# Fitting a nanobody to a DUF7344 protein, one mutation at a time

The starting design is a nanobody that sits against a mostly helical surface of its target, a DUF7344 domain-containing protein from Halobacteriales.

Target sequence: MTHGVDEATVRDKRLEDAGIDSNRLGDALDDPHCQYLLQYLRDTTGSASISDCATYVVSQITDSPQEEVSDDVLRRVQTWFYHGQLPMLDEHGVVEFDPDSRTVRLADDSPV

Starting nanobody: EVQLVESGGGLVQAGGSLRLSCVASGITLGNYMTAWYRQPPGNERDWVATISGGSTNYADSVKGRFTVSRDNAKNTLYLQMNSLEPEDTATYYCWDLAKDIWGQGTLVTVSS

Computed backbone of the complex, before any changes:
Amino acid sequence: MTHGVDEATVRDKRLEDAGIDSNRLGDALDDPHCQYLLQYLRDTTGSASISDCATYVVSQITDSPQEEVSDDVLRRVQTWFYHGQLPMLDEHGVVEFDPDSRTVRLADDSPV
Amino acid sequence: EVQLVESGGGLVQAGGSLRLSCVASGITLGNYMTAWYRQPPGNERDWVATISGGSTNYADSVKGRFTVSRDNAKNTLYLQMNSLEPEDTATYYCWDLAKDIWGQGTLVTVSS
């Protein structure tokens, strides 16, 4: 039962208690693209490909069926994941990103 | 009608600076992913920079020289380009993920 403390406030305190820069990670976690990515990873057993992550996230953001999302859009989002979002989340222990195999999983000890 | 309109391109000497603008109408940019791409003469369109939420990412070739930003009050995406090199010569385009729409482009020519 929730006692009136919202999830973002509890998350920020946990991150500060762990010595993590809550401003950078908190800003990323409030990003809707990151929220959908983490939702997908929580629902996935083991590792997921960047392609599958991008397909899910794009379908949610554009409110479109996955088969209607163009390959060009998916490649552009995968580029952003590969160079930006996933390295940052990996650096903060939220995910385990393997750039060689282009796979990612939610870290067992994720602070969020 | 949903439109993205780039401006600010022009002729500049190597080492110079330009600021590009991308004004959106018919859509609110908000925290959704938007990006800058460029197409050098006779080449394919290449990714330059992405902003999503509070996070920014850059192609290696422009890191430290270019800064992407967004002003939600003006519904405008910016690209500040410093220390320009002849290799930066291209038509610059903005792109919005949510509507999968491009602007018309603005030409940047960097003279040696």
């Amino acid at each position: 039962m929730t006692h009136g403390v919202d999830e973002a406030t509890v998350r920020d305190k946990r991150l500060e208690d762990a010595g993590i820069d809550s401003n950078r990670l908190g800003d990323a976690l409030d990003d809707p693209h990151c929220q959908y990515l983490l939702q997908y990873l929580r629902d996935t057993t083991g590792s997921a490909s960047i392609s599958d992550c991008a397909t899910y996230v794009v379908s949610q953001i554009t409110d479109s069926p996955q088969e209607e999302v163009s390959d060009d859009v998916l490649r552009r989002v995968q580029t952003w994941f590969y160079h930006g979002q996933l390295p940052m989340l990996d650096e903060h222990g939220v995910v385990e990103f393997d750039p060689d195999s282009r796979t990612v999983r939610l870290a067992d000890d994720s602070p969020v | 009608e949903v439109q993205l309109v780039e401006s600010g391109g022009g002729l500049v000497q190597a080492g110079g600076s330009l600021r590009l603008s991308c004004v959106a109408s018919g859509i609110t940019l908000g925290n959704y992913m938007t990006a800058w791409y460029r197409q050098p003469p006779g080449n394919e369109r290449d990714w330059v920079a992405t902003i999503s939420g509070g996070s920014t990412n850059y192609a290696d070739s422009v890191k430290g020289r270019f800064t992407v930003s967004r002003d939600n009050a003006k519904n405008t995406l910016y690209l500040q380009m410093n220390s320009l090199e002849p290799e930066d010569t291209a038509t610059y385009y903005c792109w919005d993920l949510a509507k999968d729409i491009w602007g018309q482009g603005t030409l940047v020519t960097v003279s040696s």

Numbering runs sequentially along each chain, without an antibody scheme. The binder's CDR1 loop lays Tyr32 and Met33 against target His33, while Ser52 in CDR2 hydrogen-bonds to target Asp31 and His33. In CDR3, Leu97 meets a hydrophobic patch, and Trp95 and Asp100 join framework residues Tyr37 and Trp102 around target Arg76.

Every structure here is computed, so each binding effect is a prediction rather than a measurement. Each candidate mutates the best binder so far, called the reference.

## 1. p.Asn57Gly

Asn57 in CDR2 grazes target Trp80, His83 and Gly84. If p.Asn57Gly goes into the binder, is the complex more or less stable?

Result: More stable, by prediction, and the mutation joins the reference. Gly57 only brushes target Trp80, but binder Ser55 now rests against that ring. Removing the side chain may let the loop settle closer.

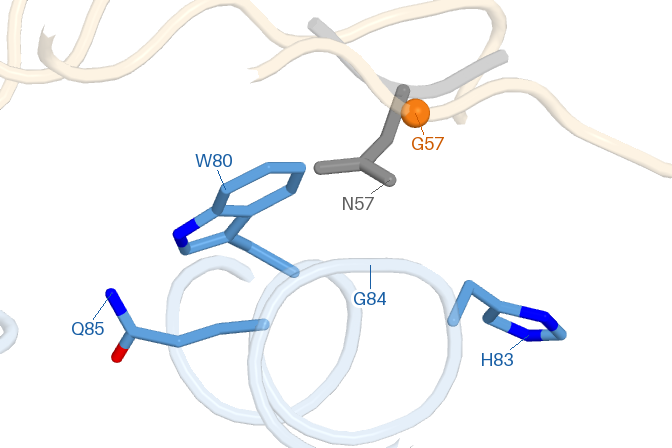
p.Asn57Gly near target Trp80, His83 and Gly84, with the old side chain gray, the new residue orange and target residues blue. Dashes in these pictures mark polar contacts in a single prediction; only those that persist from model to model count as bonds in the text.

## 2. p.Met33Phe

Met33 in CDR1 contacts target His33, Val77 and Trp80, and its backbone hydrogen-bonds to that histidine. Is there any binding benefit from p.Met33Phe?

Result: None; it is a predicted liability, so Met33 stays. Phe33 loses the hydrogen bond and target Val77, while binder Tyr32 loses its packing with target His33 and Ile61. A rigid ring probably fits less easily than flexible methionine.

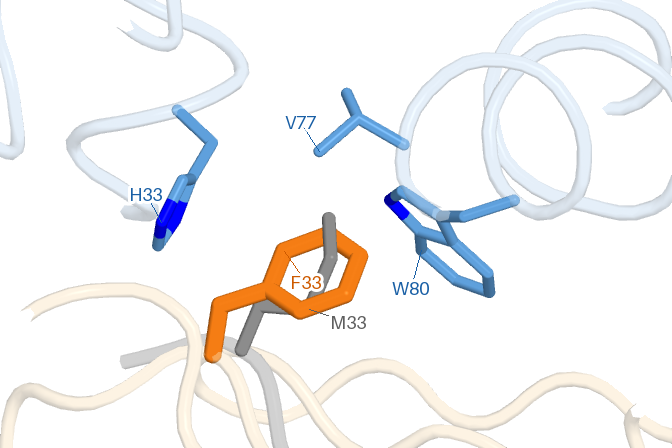
p.Met33Phe beside target His33, Val77 and Trp80.

## 3. p.Leu97Ser

Leu97 in CDR3 nestles against target Val58, Ile61 and Val77. Does p.Leu97Ser undermine what the reference already does well?

Result: Yes, it undermines predicted binding, and Leu97 stays. Ser97 merely skims target His33, and binder Met33 loses its backbone hydrogen bond. A small polar side chain likely leaves the hydrophobic patch poorly covered.

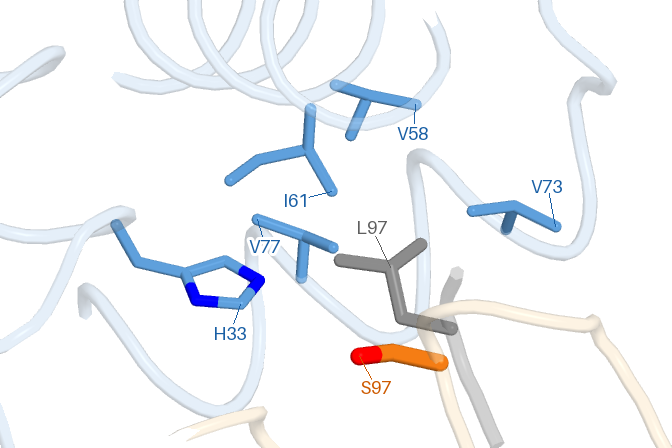
p.Leu97Ser with target His33, Val58, Ile61 and Val77.

## 4. p.Tyr32Arg

Tyr32 in CDR1 lies against target Pro32, His33 and Ile61. Would p.Tyr32Arg make the complex more or less stable?

Result: More stable in the model, so Arg32 is carried forward. It hardly reaches target His33, and the backbone hydrogen bond from binder Met33 disappears. These thinner contacts do not explain the gain.

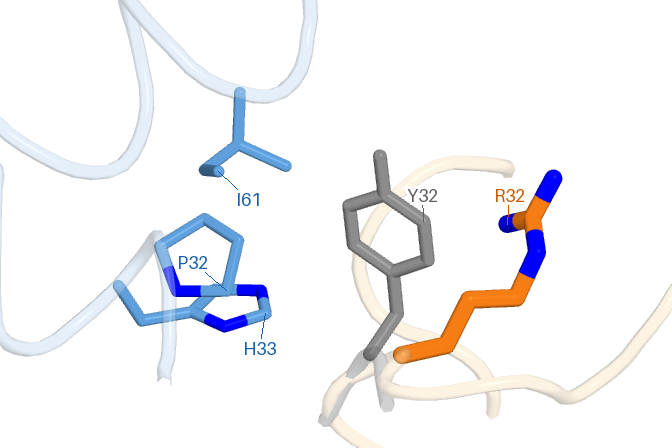
p.Tyr32Arg beside target Pro32, His33 and Ile61.

## 5. p.Asp100Tyr

Asp100 in CDR3 touches target Val73 and forms a salt bridge with target Arg76. Does p.Asp100Tyr bring any binding benefit?

Result: None; it is a large predicted liability, and Asp100 stays. The candidate cannot be placed reliably on the target, so its contacts are unknown. A bulky neutral ring cannot form the salt bridge, which plausibly contributes.

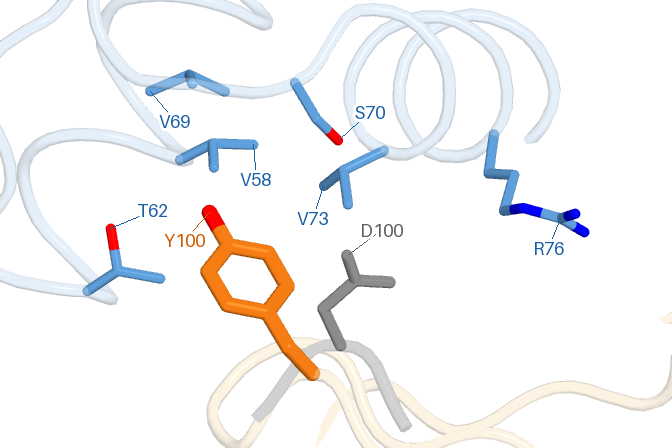
p.Asp100Tyr with target Ser70, Val73 and Arg76.

## 6. p.Gly57Ser

Gly57 in CDR2 makes only glancing contact with target Trp80. Does p.Gly57Ser undermine the reference's fit?

Result: Yes, predicted binding weakens, and Gly57 stays. Ser57 gains a hydrogen bond to target Trp80, but binder Ser55 no longer packs there. As with asparagine, a side chain here seems to cost its neighbor a useful contact.

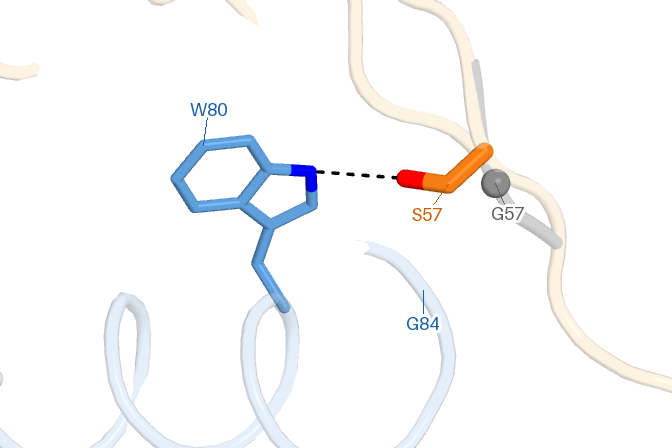
p.Gly57Ser near target Trp80 and Gly84.

## 7. p.Trp95Phe

Trp95 in CDR3 leans on target Val73 and Arg76. With p.Trp95Phe in the binder, is the complex more or less stable?

Result: Much less stable, as computed, so Trp95 stays. Phe95 keeps target Arg76 but loses Val73, which binder Leu97 now contacts. Tryptophan's larger ring system is probably needed to span both target residues.

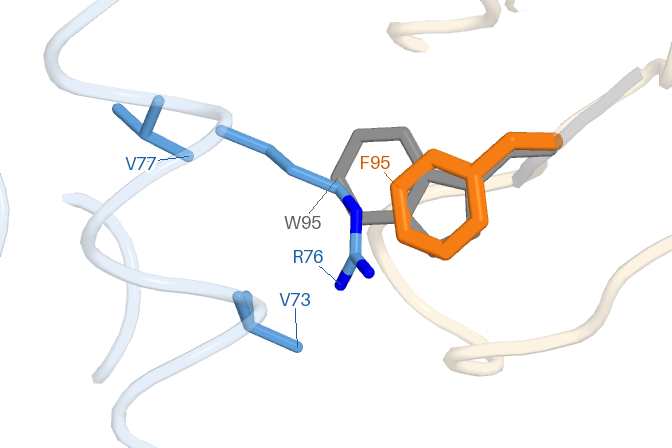
p.Trp95Phe beside target Val73, Arg76 and Val77.

## 8. p.Asp100Glu

Binder Asp100 pairs its charge with target Arg76 and rests on Val73. Is there any binding benefit from p.Asp100Glu?

Result: None; the predicted penalty is large, and Asp100 remains. Glu100 still touches target Val73, but the salt bridge is gone and binder Trp95 loses that valine. The charge is unchanged, so the extra methylene likely puts the carboxylate out of position.

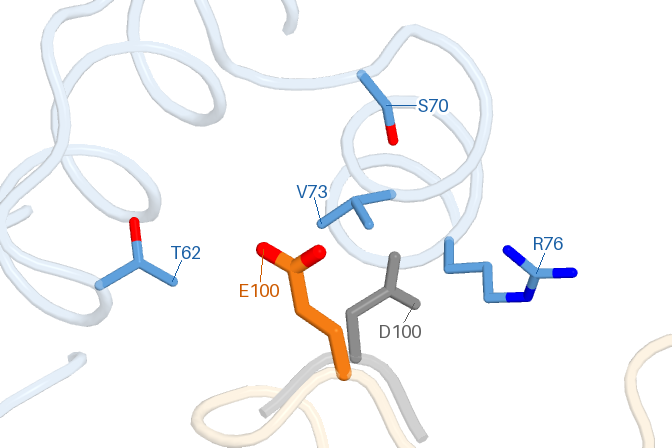
p.Asp100Glu with target Ser70, Val73 and Arg76.

## 9. p.Arg32Gly

Arg32 in CDR1 just brushes target His33. Does p.Arg32Gly undermine what the reference does well?

Result: No, it keeps pace in the prediction, and the reference retains Arg32. Gly32 also brushes target His33, while binder Met33 gains target Val77 and binder Trp95 loses target Val73. The arginine side chain appears dispensable.

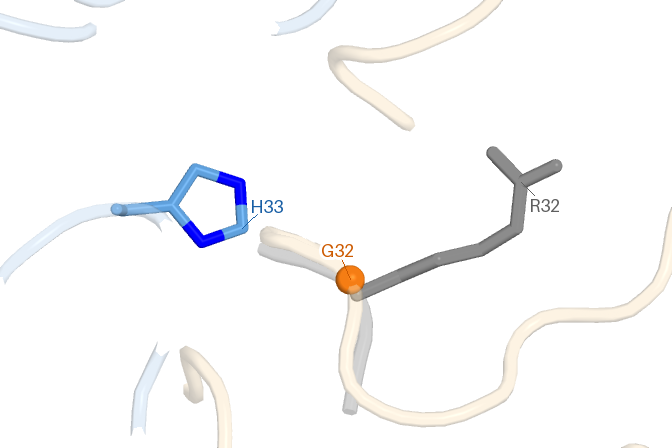
p.Arg32Gly near target His33.

## 10. p.Ala98Lys

Ala98 in CDR3 scarcely reaches target Ile61 and Thr62. If the binder takes p.Ala98Lys, is the complex more or less stable?

Result: Much more stable, by prediction, and Lys98 enters the reference. It now packs against target Ile61, probably through its long hydrocarbon stem. Its positive charge may also suit this acidic target, although no salt bridge appears.

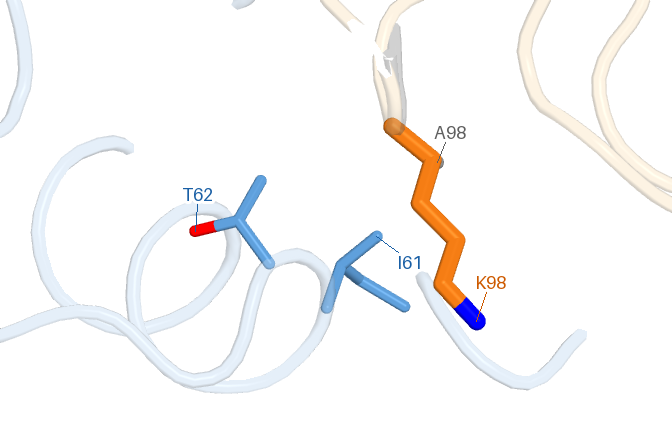
p.Ala98Lys beside target Ile61 and Thr62.

## 11. p.Asn31Glu

Asn31 in CDR1 rests against target Pro32. Does binding benefit from p.Asn31Glu?

Result: No predicted benefit and no harm, so Asn31 stays. Glu31 keeps the same contact, suggesting that this packing depends little on the difference in length or charge.

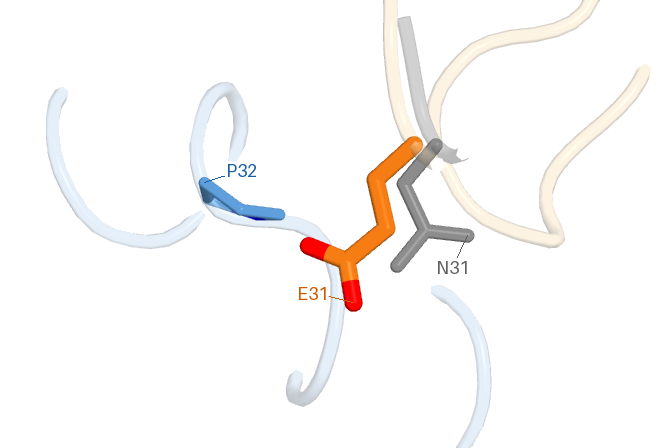
p.Asn31Glu beside target Pro32.

## 12. p.Gly53Glu

Gly53 in CDR2 lightly touches target Asp31. Does p.Gly53Glu undermine the reference's hold on the target?

Result: Yes, severely in the model, and Gly53 stays. Glu53 presses against target Asp31. A long side chain may crowd this spot or strain a turn suited to glycine, and like charges could add repulsion.

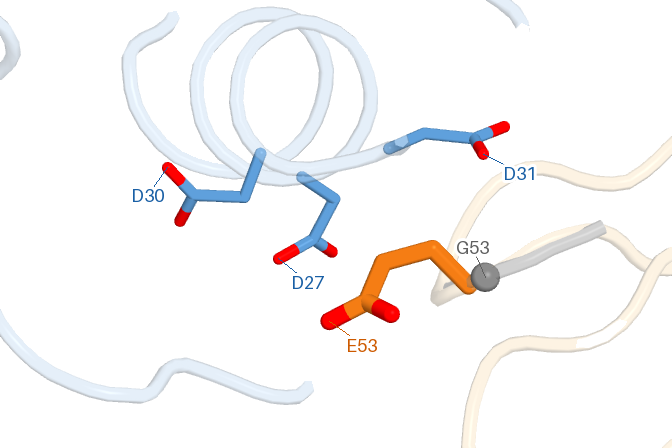
p.Gly53Glu near target Asp27, Asp30 and Asp31.

## 13. p.Lys98Asp

Lys98 in CDR3 lies against target Ile61. Would the complex be more or less stable with p.Lys98Asp?

Result: Less stable, as modeled, so Lys98 stays. Asp98 only grazes target Ile61 and Thr62, much as alanine does. Shorter reach and reversed charge could both matter, and this candidate cannot separate them.

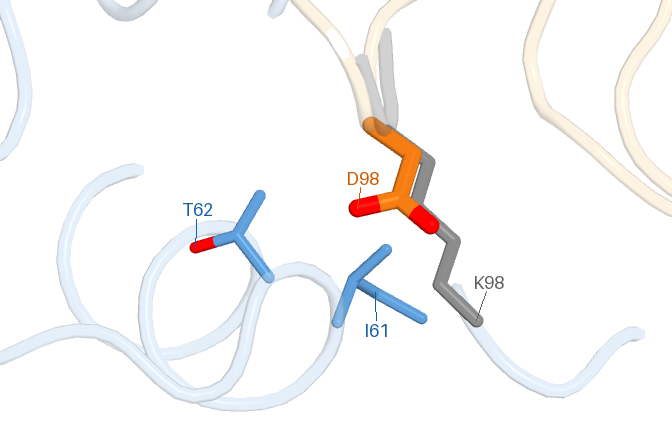
p.Lys98Asp with target Ile61 and Thr62.

## 14. p.Lys98Tyr

Binder Lys98 has target Ile61 as its packing partner. Is there any binding benefit from p.Lys98Tyr?

Result: None; it is a major predicted liability, and Lys98 remains. Tyr98 contacts target Ile61 and His33 and hydrogen-bonds to the histidine, so the contacts alone do not explain the drop. Lysine's flexibility or charge may matter more than added packing.

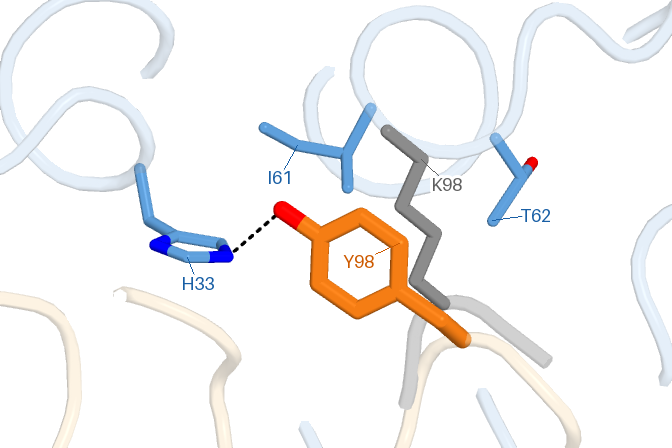
p.Lys98Tyr beside target His33, Ile61 and Thr62.

## 15. p.Arg32Lys

Arg32 in CDR1 has only a faint contact with target His33. Does p.Arg32Lys undermine what the reference does well?

Result: Yes, predicted binding falls sharply, and Arg32 stays. Lys32 keeps the faint contact, while binder Lys98 trades its packing against target Ile61 for a hydrogen bond to that residue's backbone. This indirect shift may contribute, but why glycine is tolerated here and lysine is not remains unclear.

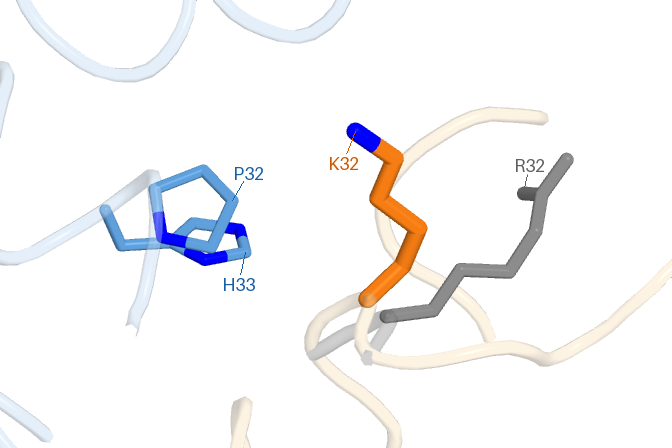
p.Arg32Lys near target Pro32 and His33.

## 16. p.Gly53Lys

Gly53 in CDR2 sits just within reach of target Asp31. If p.Gly53Lys goes in, is the complex more or less stable?

Result: Much less stable, by prediction, so Gly53 stays. Lys53 contacts target Asp30 and Asp31 and even forms a salt bridge with Asp30. Since both charges fare badly here, the likelier problem is bulk or the loss of glycine's backbone freedom.

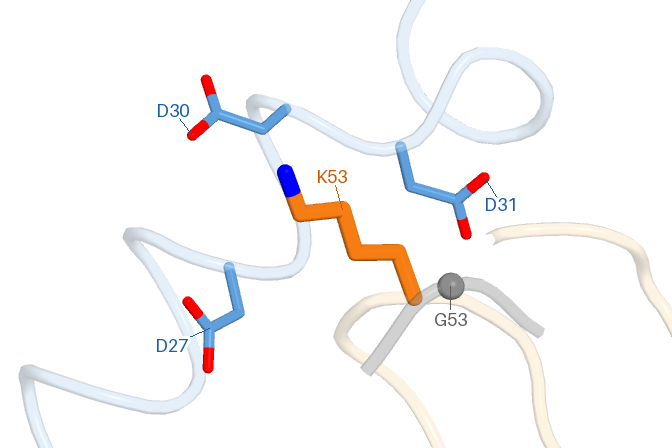
p.Gly53Lys with target Asp27, Asp30 and Asp31.

## 17. p.Leu97Tyr

In the current reference, CDR3's Leu97 touches target Val58 and Val77. Does p.Leu97Tyr offer any binding benefit?

Result: None; the computed loss is large, and Leu97 stays. Tyr97 keeps both valines and adds target His33 and Val73, but binder Trp95 loses target Val73 and binder Lys98 loses target Ile61. The larger ring seems to displace its neighbors.

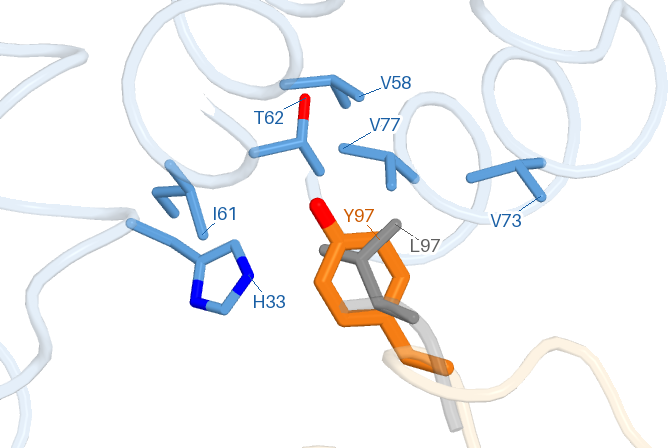
p.Leu97Tyr among target His33, Val58, Ile61, Val73 and Val77.

## 18. p.Gly54Pro

Gly54 in CDR2 skims target Asp27. Does p.Gly54Pro undermine the reference's fit?

Result: No, it is predicted to keep pace, and the reference retains Gly54. Pro54 lies against target Asp27, Asp30 and Asp31, while binder Ser55 loses its packing with target Trp80. The gains and the loss may cancel.

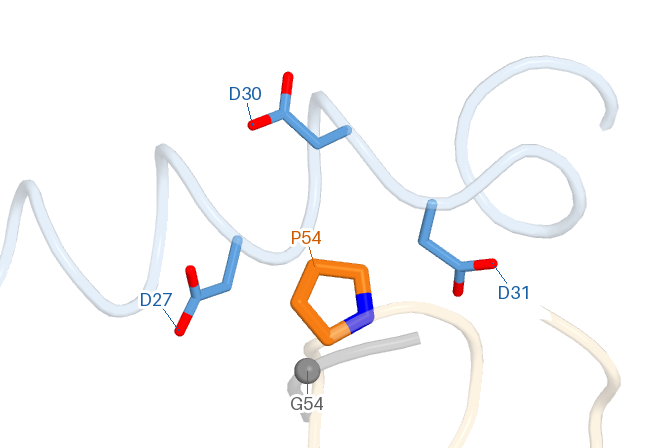
p.Gly54Pro near target Asp27, Asp30 and Asp31.

## What this target wants from a binder

The best design carries p.Tyr32Arg + p.Asn57Gly + p.Ala98Lys. It is predicted to bind far better than the starting nanobody, and its interface is modeled with confidence.

Final sequence: EVQLVESGGGLVQAGGSLRLSCVASGITLGNRMTAWYRQPPGNERDWVATISGGSTGYADSVKGRFTVSRDNAKNTLYLQMNSLEPEDTATYYCWDLKKDIWGQGTLVTVSS

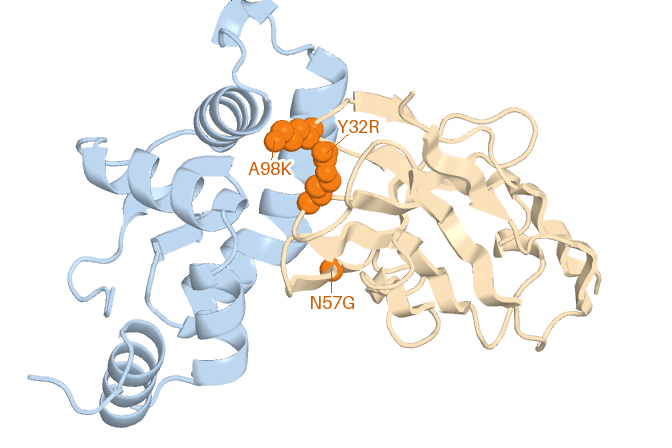
The whole final complex, with the target pale blue, the binder pale orange and the side chains that differ from the start as orange spheres.

The predictions favor a precise fit around target Arg76 and Val73. Binder Asp100 supplies a short acidic side chain and Trp95 a broad aromatic one, and even the conservative glutamate and phenylalanine replacements are very costly. Nearby, the models prefer medium-sized, hydrophobic Leu97 against target Val58 and Val77, and long, flexible, positive Lys98 against target Ile61.

Around target His33 and Trp80, they favor methionine over phenylalanine at binder position 33, and glycine at 57, which appears to let binder Ser55 pack. Glycine is also preferred at binder position 53, beside target Asp31. Binder Tyr37, Trp47, Thr50, Ser52 and Trp102 contact the target too, but no candidate tests them. There is some latitude for glutamate at binder position 31, glycine at 32 and proline at 54.

The predictions argue against long side chains of either charge at binder position 53, lysine at 32, serine at 57 or 97, aspartate at 98, and tyrosine at 97, 98 or 100. An added hydrogen bond, salt bridge or packing contact can accompany weaker predicted binding, so judge each mutation by what its neighbors lose as well as by what it gains.